The starting design is a 65-residue minibinder that lays two helices against a helix-hairpin-helix domain-containing protein from Congzhengia.

Target sequence: MQNVNRSVIMQPENDVTFDQPQPEAVQSAVPQVININTATKEELMLLSGIGADKAEKIIEYREKEPFKKPKDITKVKGIGEKTYEALADKICVE

Starting design: SYEELMKKIIAERLDQTRVSMLMTLIQIKRIAKQNGASKEVEKLIDDMIDIVNDIYMYMIYLVLQ

On binder helix 1, Arg18 hydrogen-bonds to the backbone of target Met45 and Leu46, Leu22 and Met23 make nonpolar contacts, and Ile26 and Lys29 meet target Glu42. Helix 2 runs past target Glu42, Met45 and Gly49. All structures and outcomes here are computed, not measured in an assay.

Each mutant is built from and compared with the template, the best design so far. Substituted residues are always the binder's.

## Mutant 1

Asp15, grazing target Ser48, becomes His; Asp46, near the like-charged target Glu42, becomes Asn; and Ile49, against target Met45, becomes His. Is this a weaker or stronger partner?

Prediction: Much weaker, it appears. The binder cannot be placed reliably. Polar histidine may suit Met45 poorly, but the three effects cannot be separated.

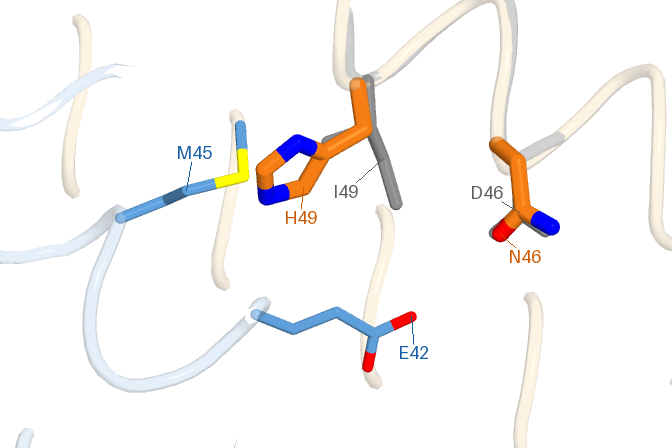
Ile49 to His and Asp46 to Asn near target Glu42 and Met45, with old side chains gray, new ones orange and target residues blue. In every panel, a dashed line is a polar contact in that particular model; only those that persist from model to model count as bonds in the text.

## Mutant 2

The substitutions are Asp15 to Asn, Val19 to Thr and Leu22 to Asn. Val19 brushes target Val30 and Leu46, while Leu22 rests on target Met45 and Leu46. Would you expect the complex to be destabilised?

Prediction: Yes, probably severely. No dependable pose emerges, perhaps because polar groups now face a greasy patch.

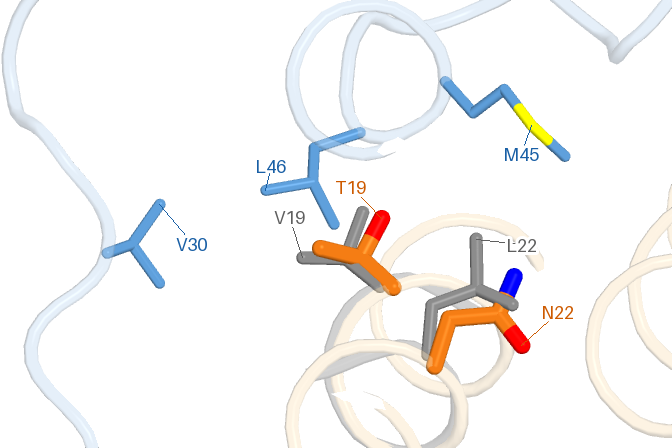
Leu22 to Asn and Val19 to Thr beside target Val30, Met45 and Leu46.

## Mutant 3

Met23, touching target Ala29, Val30 and Leu46, becomes Leu. Lys29, salt-bridged to target Glu42, becomes Leu too, and Asn53, against target Met45, becomes Arg. Does this improve or worsen binding?

Prediction: It worsens it, leaving the pose uncertain. Leucine cannot form a salt bridge, though any of the three substitutions could contribute.

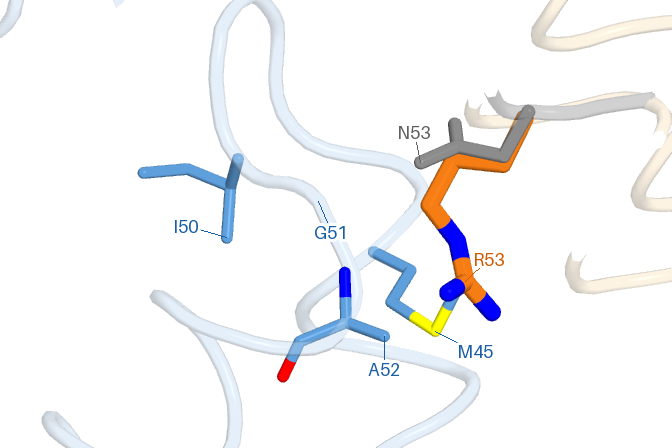
Asn53 to Arg near target Met45, Ile50, Gly51 and Ala52.

## Mutant 4

Here Asp15 goes to Glu beside target Ser48, Ile26 to Leu against target Glu42, and Met57 to Gln over target Gly49. Would this make the binder better?

Prediction: Probably not; it looks worse, and its placement is unclear. These fairly conservative changes may together disturb the fit.

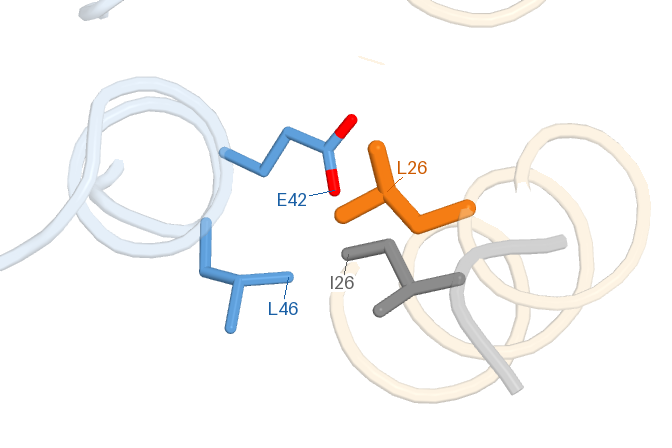
Ile26 to Leu beside target Glu42 and Leu46.

## Mutant 5

Asp15 to Glu now comes alone, where the aspartate only skims target Ser48. Is the partnership weaker or stronger?

Prediction: Stronger, it appears. Glu15 settles against Ser48, plausibly because an extra methylene carries the same charge farther. Mutant 4's loss therefore probably involves its other substitutions. This becomes the template.

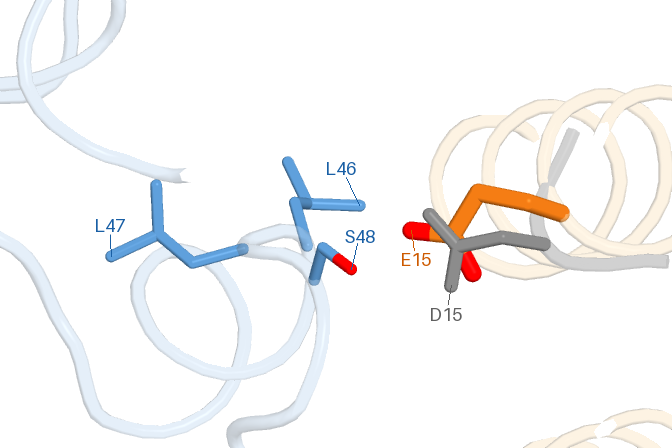
Asp15 to Glu beside target Leu46, Leu47 and Ser48.

## Mutant 6

Gln34, on helix 1, has no lasting contact with the target. Would you expect Gln34 to Ala to destabilise the complex?

Prediction: Yes, it likely does. Alanine makes no steady contact either, so the contacts leave this loss unexplained.

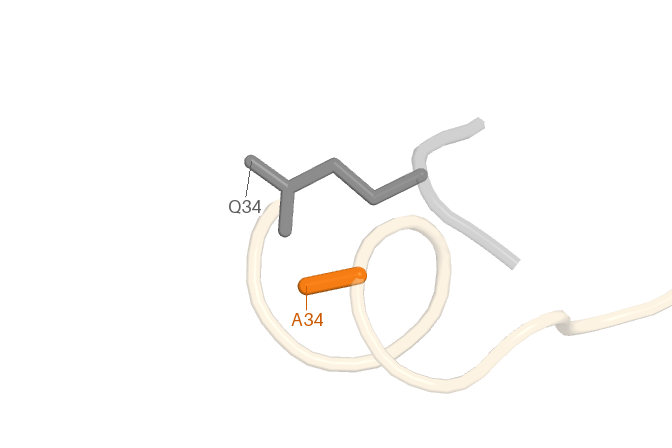
Gln34 to Ala, with no target residue close enough to show.

## Mutant 7

Arg18, hydrogen-bonded to the backbone of target Met45, Leu46 and Leu47, becomes Met. Met23, on target Leu46, becomes Phe, and Asp46, near target Glu42, becomes Glu. Does binding improve or worsen?

Prediction: It worsens greatly, with no trustworthy pose. Methionine cannot replace arginine's hydrogen bonds to backbone carbonyls, a plausible but unisolated cause.

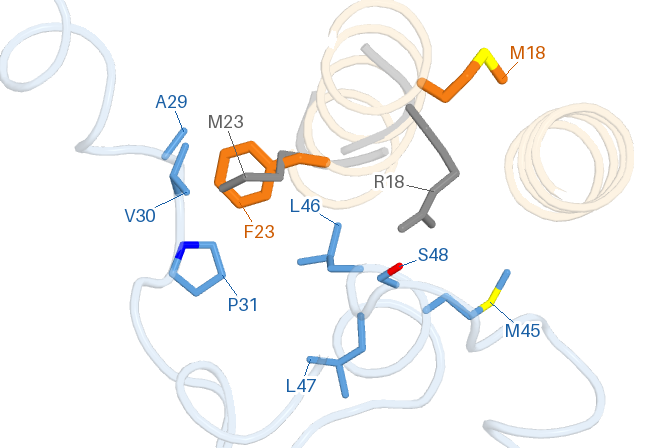
Met23 to Phe and Arg18 to Met near target Ala29 to Pro31 and Met45 to Ser48.

## Mutant 8

Met23 to Ala shortens a side chain that leans on target Leu46. Would it make the binder better?

Prediction: Probably not; it looks worse. Ala23 touches target Val30 instead. Binder Glu15 gains a hydrogen bond to target Ser48, but Arg18 loses its bond to the Leu46 backbone and Met57 leaves target Ile50. The small side chain may let the interface slip.

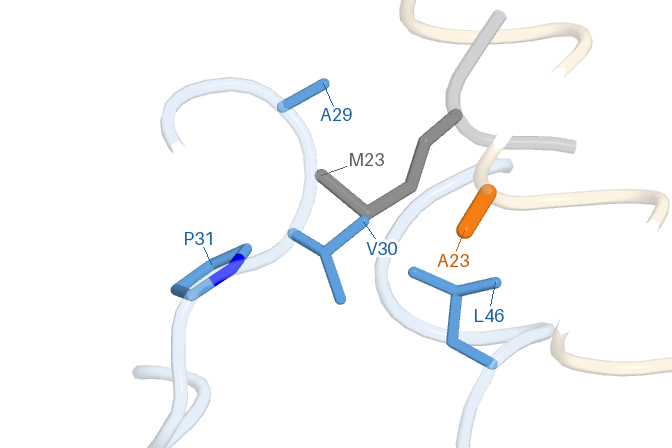
Met23 to Ala near target Ala29, Val30, Pro31 and Leu46.

## Mutant 9

Leu22 sits against target Leu46. Is the Leu22 to Ile mutant a weaker or stronger partner?

Prediction: Far weaker, it appears, and no clear binding arrangement remains. Isoleucine is equally large and nonpolar but branches nearer the backbone, so shape probably matters here as well as greasiness.

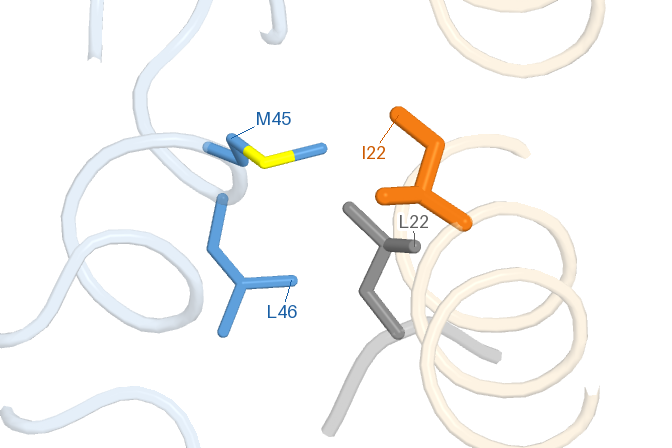
Leu22 to Ile beside target Met45 and Leu46.

## Mutant 10

Leu22 goes to Asn at target Leu46, Asp50 to Tyr where it grazes target Met45 and Ala52, and Asn53 to Asp against Met45. Would you expect a less stable complex?

Prediction: Yes, likely much less stable, with the pose unresolved. As in mutant 2, losing Leu22 is a suspect, though the helix 2 changes may contribute.

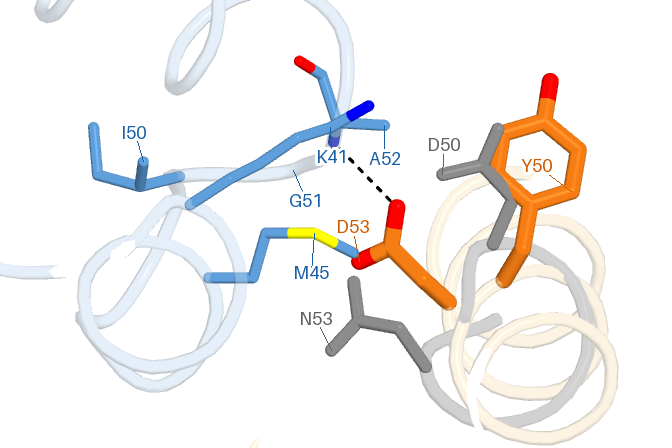
Asn53 to Asp and Asp50 to Tyr near target Lys41, Met45 and Ala52.

## Mutant 11

Met23 to Tyr puts a ring where methionine meets target Leu46. Does that improve or worsen binding?

Prediction: It worsens it. Tyr23 hydrogen-bonds to the backbone of target Ala29 and contacts target Ala29, Val30, Pro31 and Leu46, while binder Val19 also settles onto Leu46. Yet Arg18 loses its bond to the Leu46 backbone, just as with alanine. Keeping that bond may matter more than adding contacts.

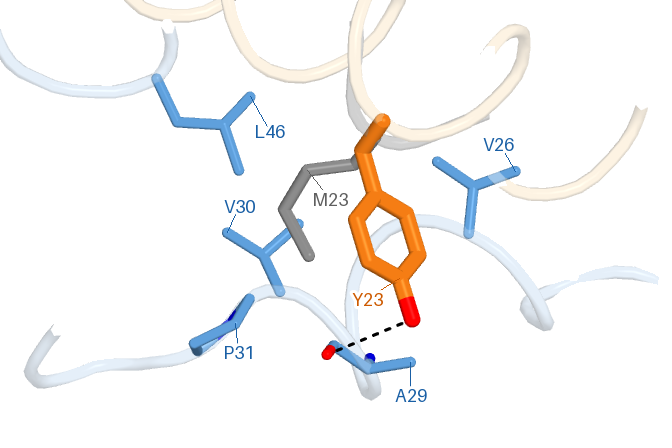
Met23 to Tyr near target Val26, Ala29, Val30, Pro31 and Leu46.

## Mutant 12

Leu5, clear of the target, becomes Glu. Asp46, close to target Glu42, becomes Ser, and Met57, lying across target Gly49, Ile50 and Gly51, becomes Phe. Would the binder be better?

Prediction: Probably yes, by a wide margin. Ser46 hydrogen-bonds to Glu42, Phe57 covers Gly49 and Ile50, and Glu5 makes no steady contact. Trading charge repulsion for a hydrogen bond is an attractive explanation, but no substitution is tested alone. All three enter the template.

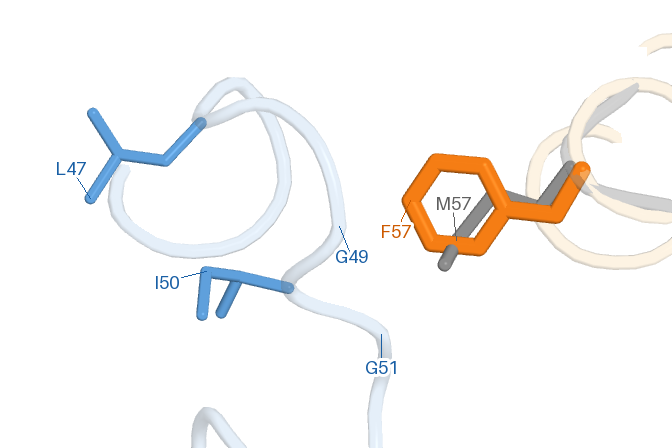
Met57 to Phe near target Leu47, Gly49, Ile50 and Gly51.

## Mutant 13

Glu15, against target Ser48, returns to Asp, as does Ser46, hydrogen-bonded to target Glu42. Phe57, on target Gly49 and Ile50, becomes Gly. Is this a weaker or stronger partner?

Prediction: Much weaker, it appears, with no reliable pose. Shorter reach, renewed repulsion and a helix-loosening glycine could all play a part.

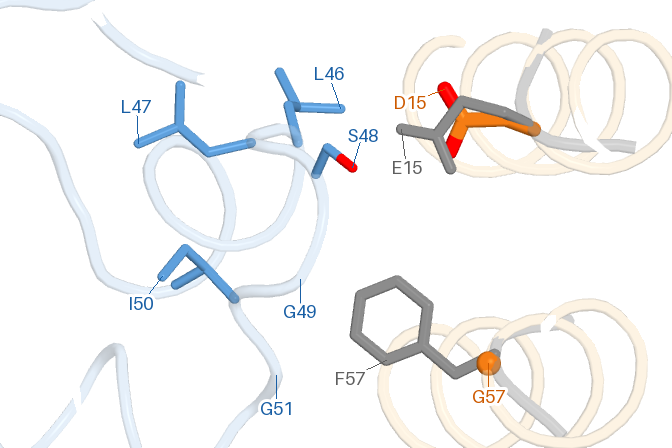
Phe57 to Gly and Glu15 to Asp along target Leu46 to Gly51.

## Mutant 14

In the current template, Asp50 forms a salt bridge with target Lys41. Would you expect Asp50 to Glu to destabilise the complex?

Prediction: No, it is likely stabilised. Glu50 keeps the bridge and also rests on target Ala52, suggesting that the longer side chain serves both neighbours. Glu50 is carried forward.

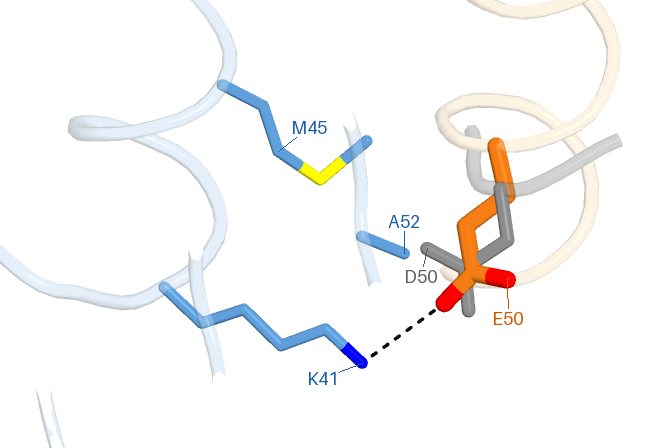
Asp50 to Glu near target Lys41, Met45 and Ala52.

## Mutant 15

Ile26 nestles against target Glu42 and Leu46. Does Ile26 to Glu improve or worsen binding?

Prediction: It worsens it sharply, and the binder has no well-defined position. The carboxylate probably repels Glu42 while depriving Leu46 of a nonpolar partner.

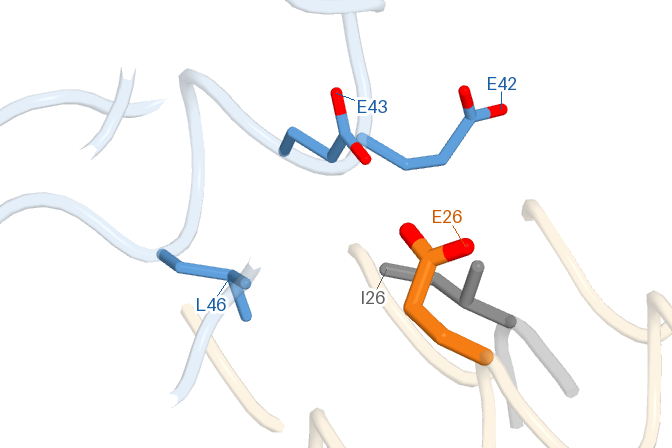
Ile26 to Glu near target Glu42, Glu43 and Leu46.

## Mutant 16

Ser20, on helix 1, has no consistent contact with the target. Would Ser20 to Ala make the binder better?

Prediction: Probably not; it looks unchanged. Ala20 also stays clear, so the hydroxyl seems dispensable. The template keeps serine.

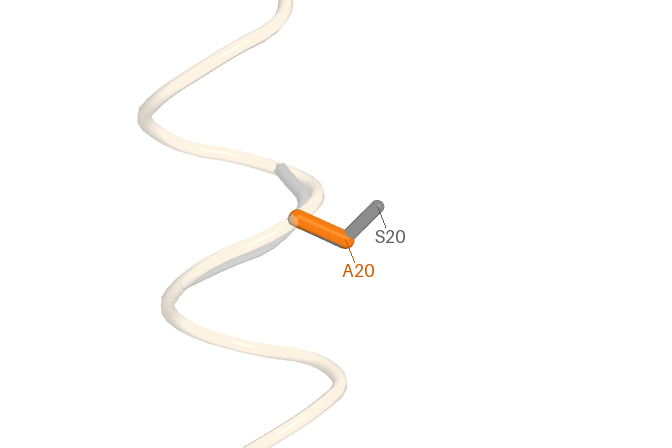
Ser20 to Ala, with no target residue near enough to draw.

## Mutant 17

Phe57 lies over target Gly49 and Ile50. Is the Phe57 to Glu mutant a weaker or stronger partner?

Prediction: Apparently neither. Glu57 hydrogen-bonds to the Gly49 backbone, which may offset the lost packing. This loop seems not to require a ring, though Phe57 stays in the template.

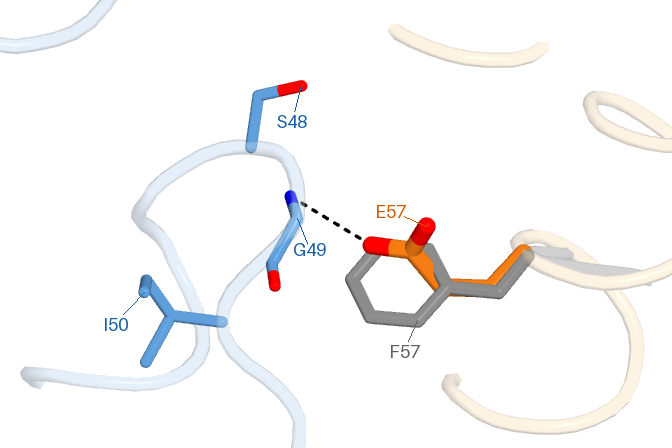
Phe57 to Glu beside target Ser48, Gly49 and Ile50.

## Mutant 18

Glu50 pairs with target Lys41 and touches target Ala52. Would you expect Glu50 to Lys to destabilise the complex?

Prediction: No, stability likely stays about the same. The salt bridge goes and the pose shifts, but Lys50 still meets Ala52. Since both longer residues make that contact, reach may count for more than charge. Glu50 is retained.

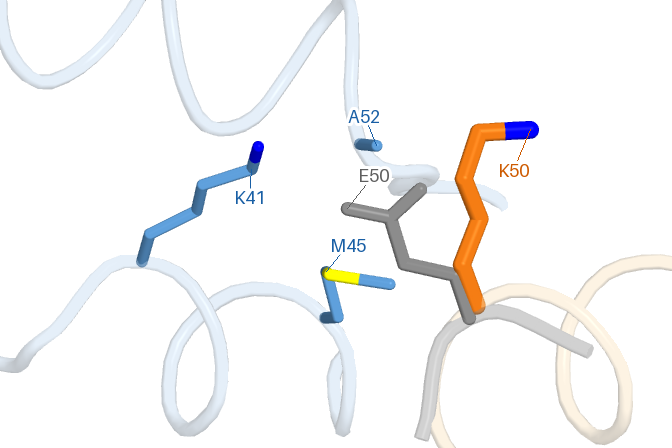
Glu50 to Lys near target Lys41, Met45 and Ala52.

## Mutant 19

Glu15, now only skimming target Leu46 and Ser48, becomes Ala. Ile26, on target Glu42 and Leu46, becomes Met, as does Lys29, salt-bridged to Glu42. Does binding improve or worsen?

Prediction: It worsens greatly, and the pose is indeterminate. Glu42 loses its charge partner and has another neighbour reshaped, but the individual effects are unknown.

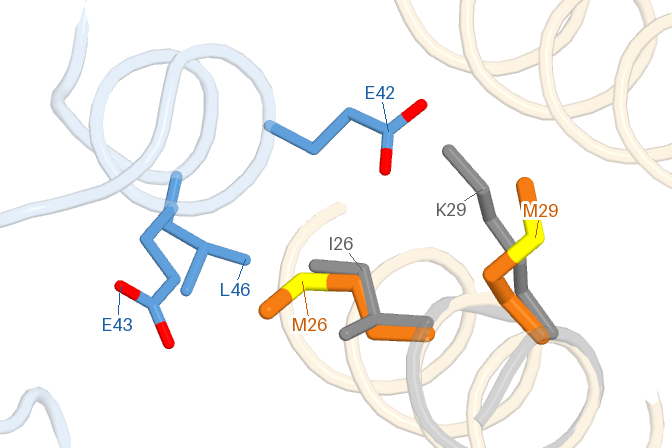
Ile26 to Met and Lys29 to Met near target Glu42, Glu43 and Leu46.

## What the target wants

The best design is mutant 14, carrying Leu5 to Glu, Asp15 to Glu, Asp46 to Ser, Asp50 to Glu and Met57 to Phe. It is predicted to bind far better than the start, with a confidently modelled interface.

Final design: SYEEEMKKIIAERLEQTRVSMLMTLIQIKRIAKQNGASKEVEKLISDMIEIVNDIYFYMIYLVLQ

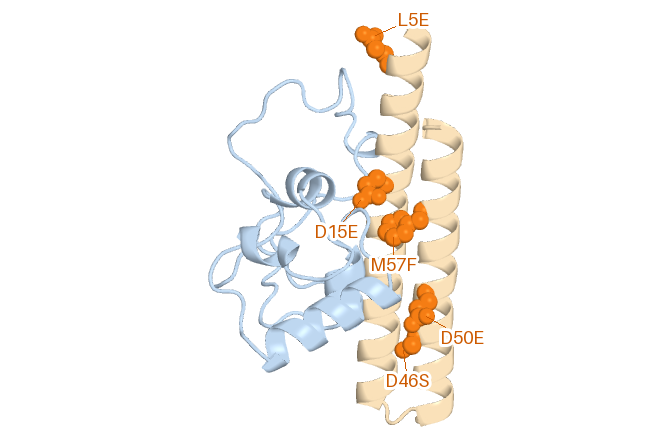
The final complex, with the target pale blue, the binder pale orange and side chains differing from the start as orange spheres.

The predictions favor a closely fitted nonpolar surface over target Met45 and Leu46, supplied by binder Leu22, Met23 and Ile26. Binder Arg18 hydrogen-bonds to the backbone there, and Asn53 rests on Met45. Around target Glu42, they favor a positive charge at Lys29, a small hydrogen-bond donor at Ser46 and packing from Ile49. The evidence for positions 18, 29, 46, 49 and 53 comes only from contacts and combined substitutions.

At the edges, the predictions prefer Glu to Asp at binder positions 15 and 50. Position 50 also accepts Lys, and position 57 can meet the target's Gly49 loop with either Phe or Glu.

They argue against changing the branching at position 22, putting Ala or Tyr at 23, and placing an acid near target Glu42, most clearly at 26. They also favor keeping binder Gln34, although no contact shows why.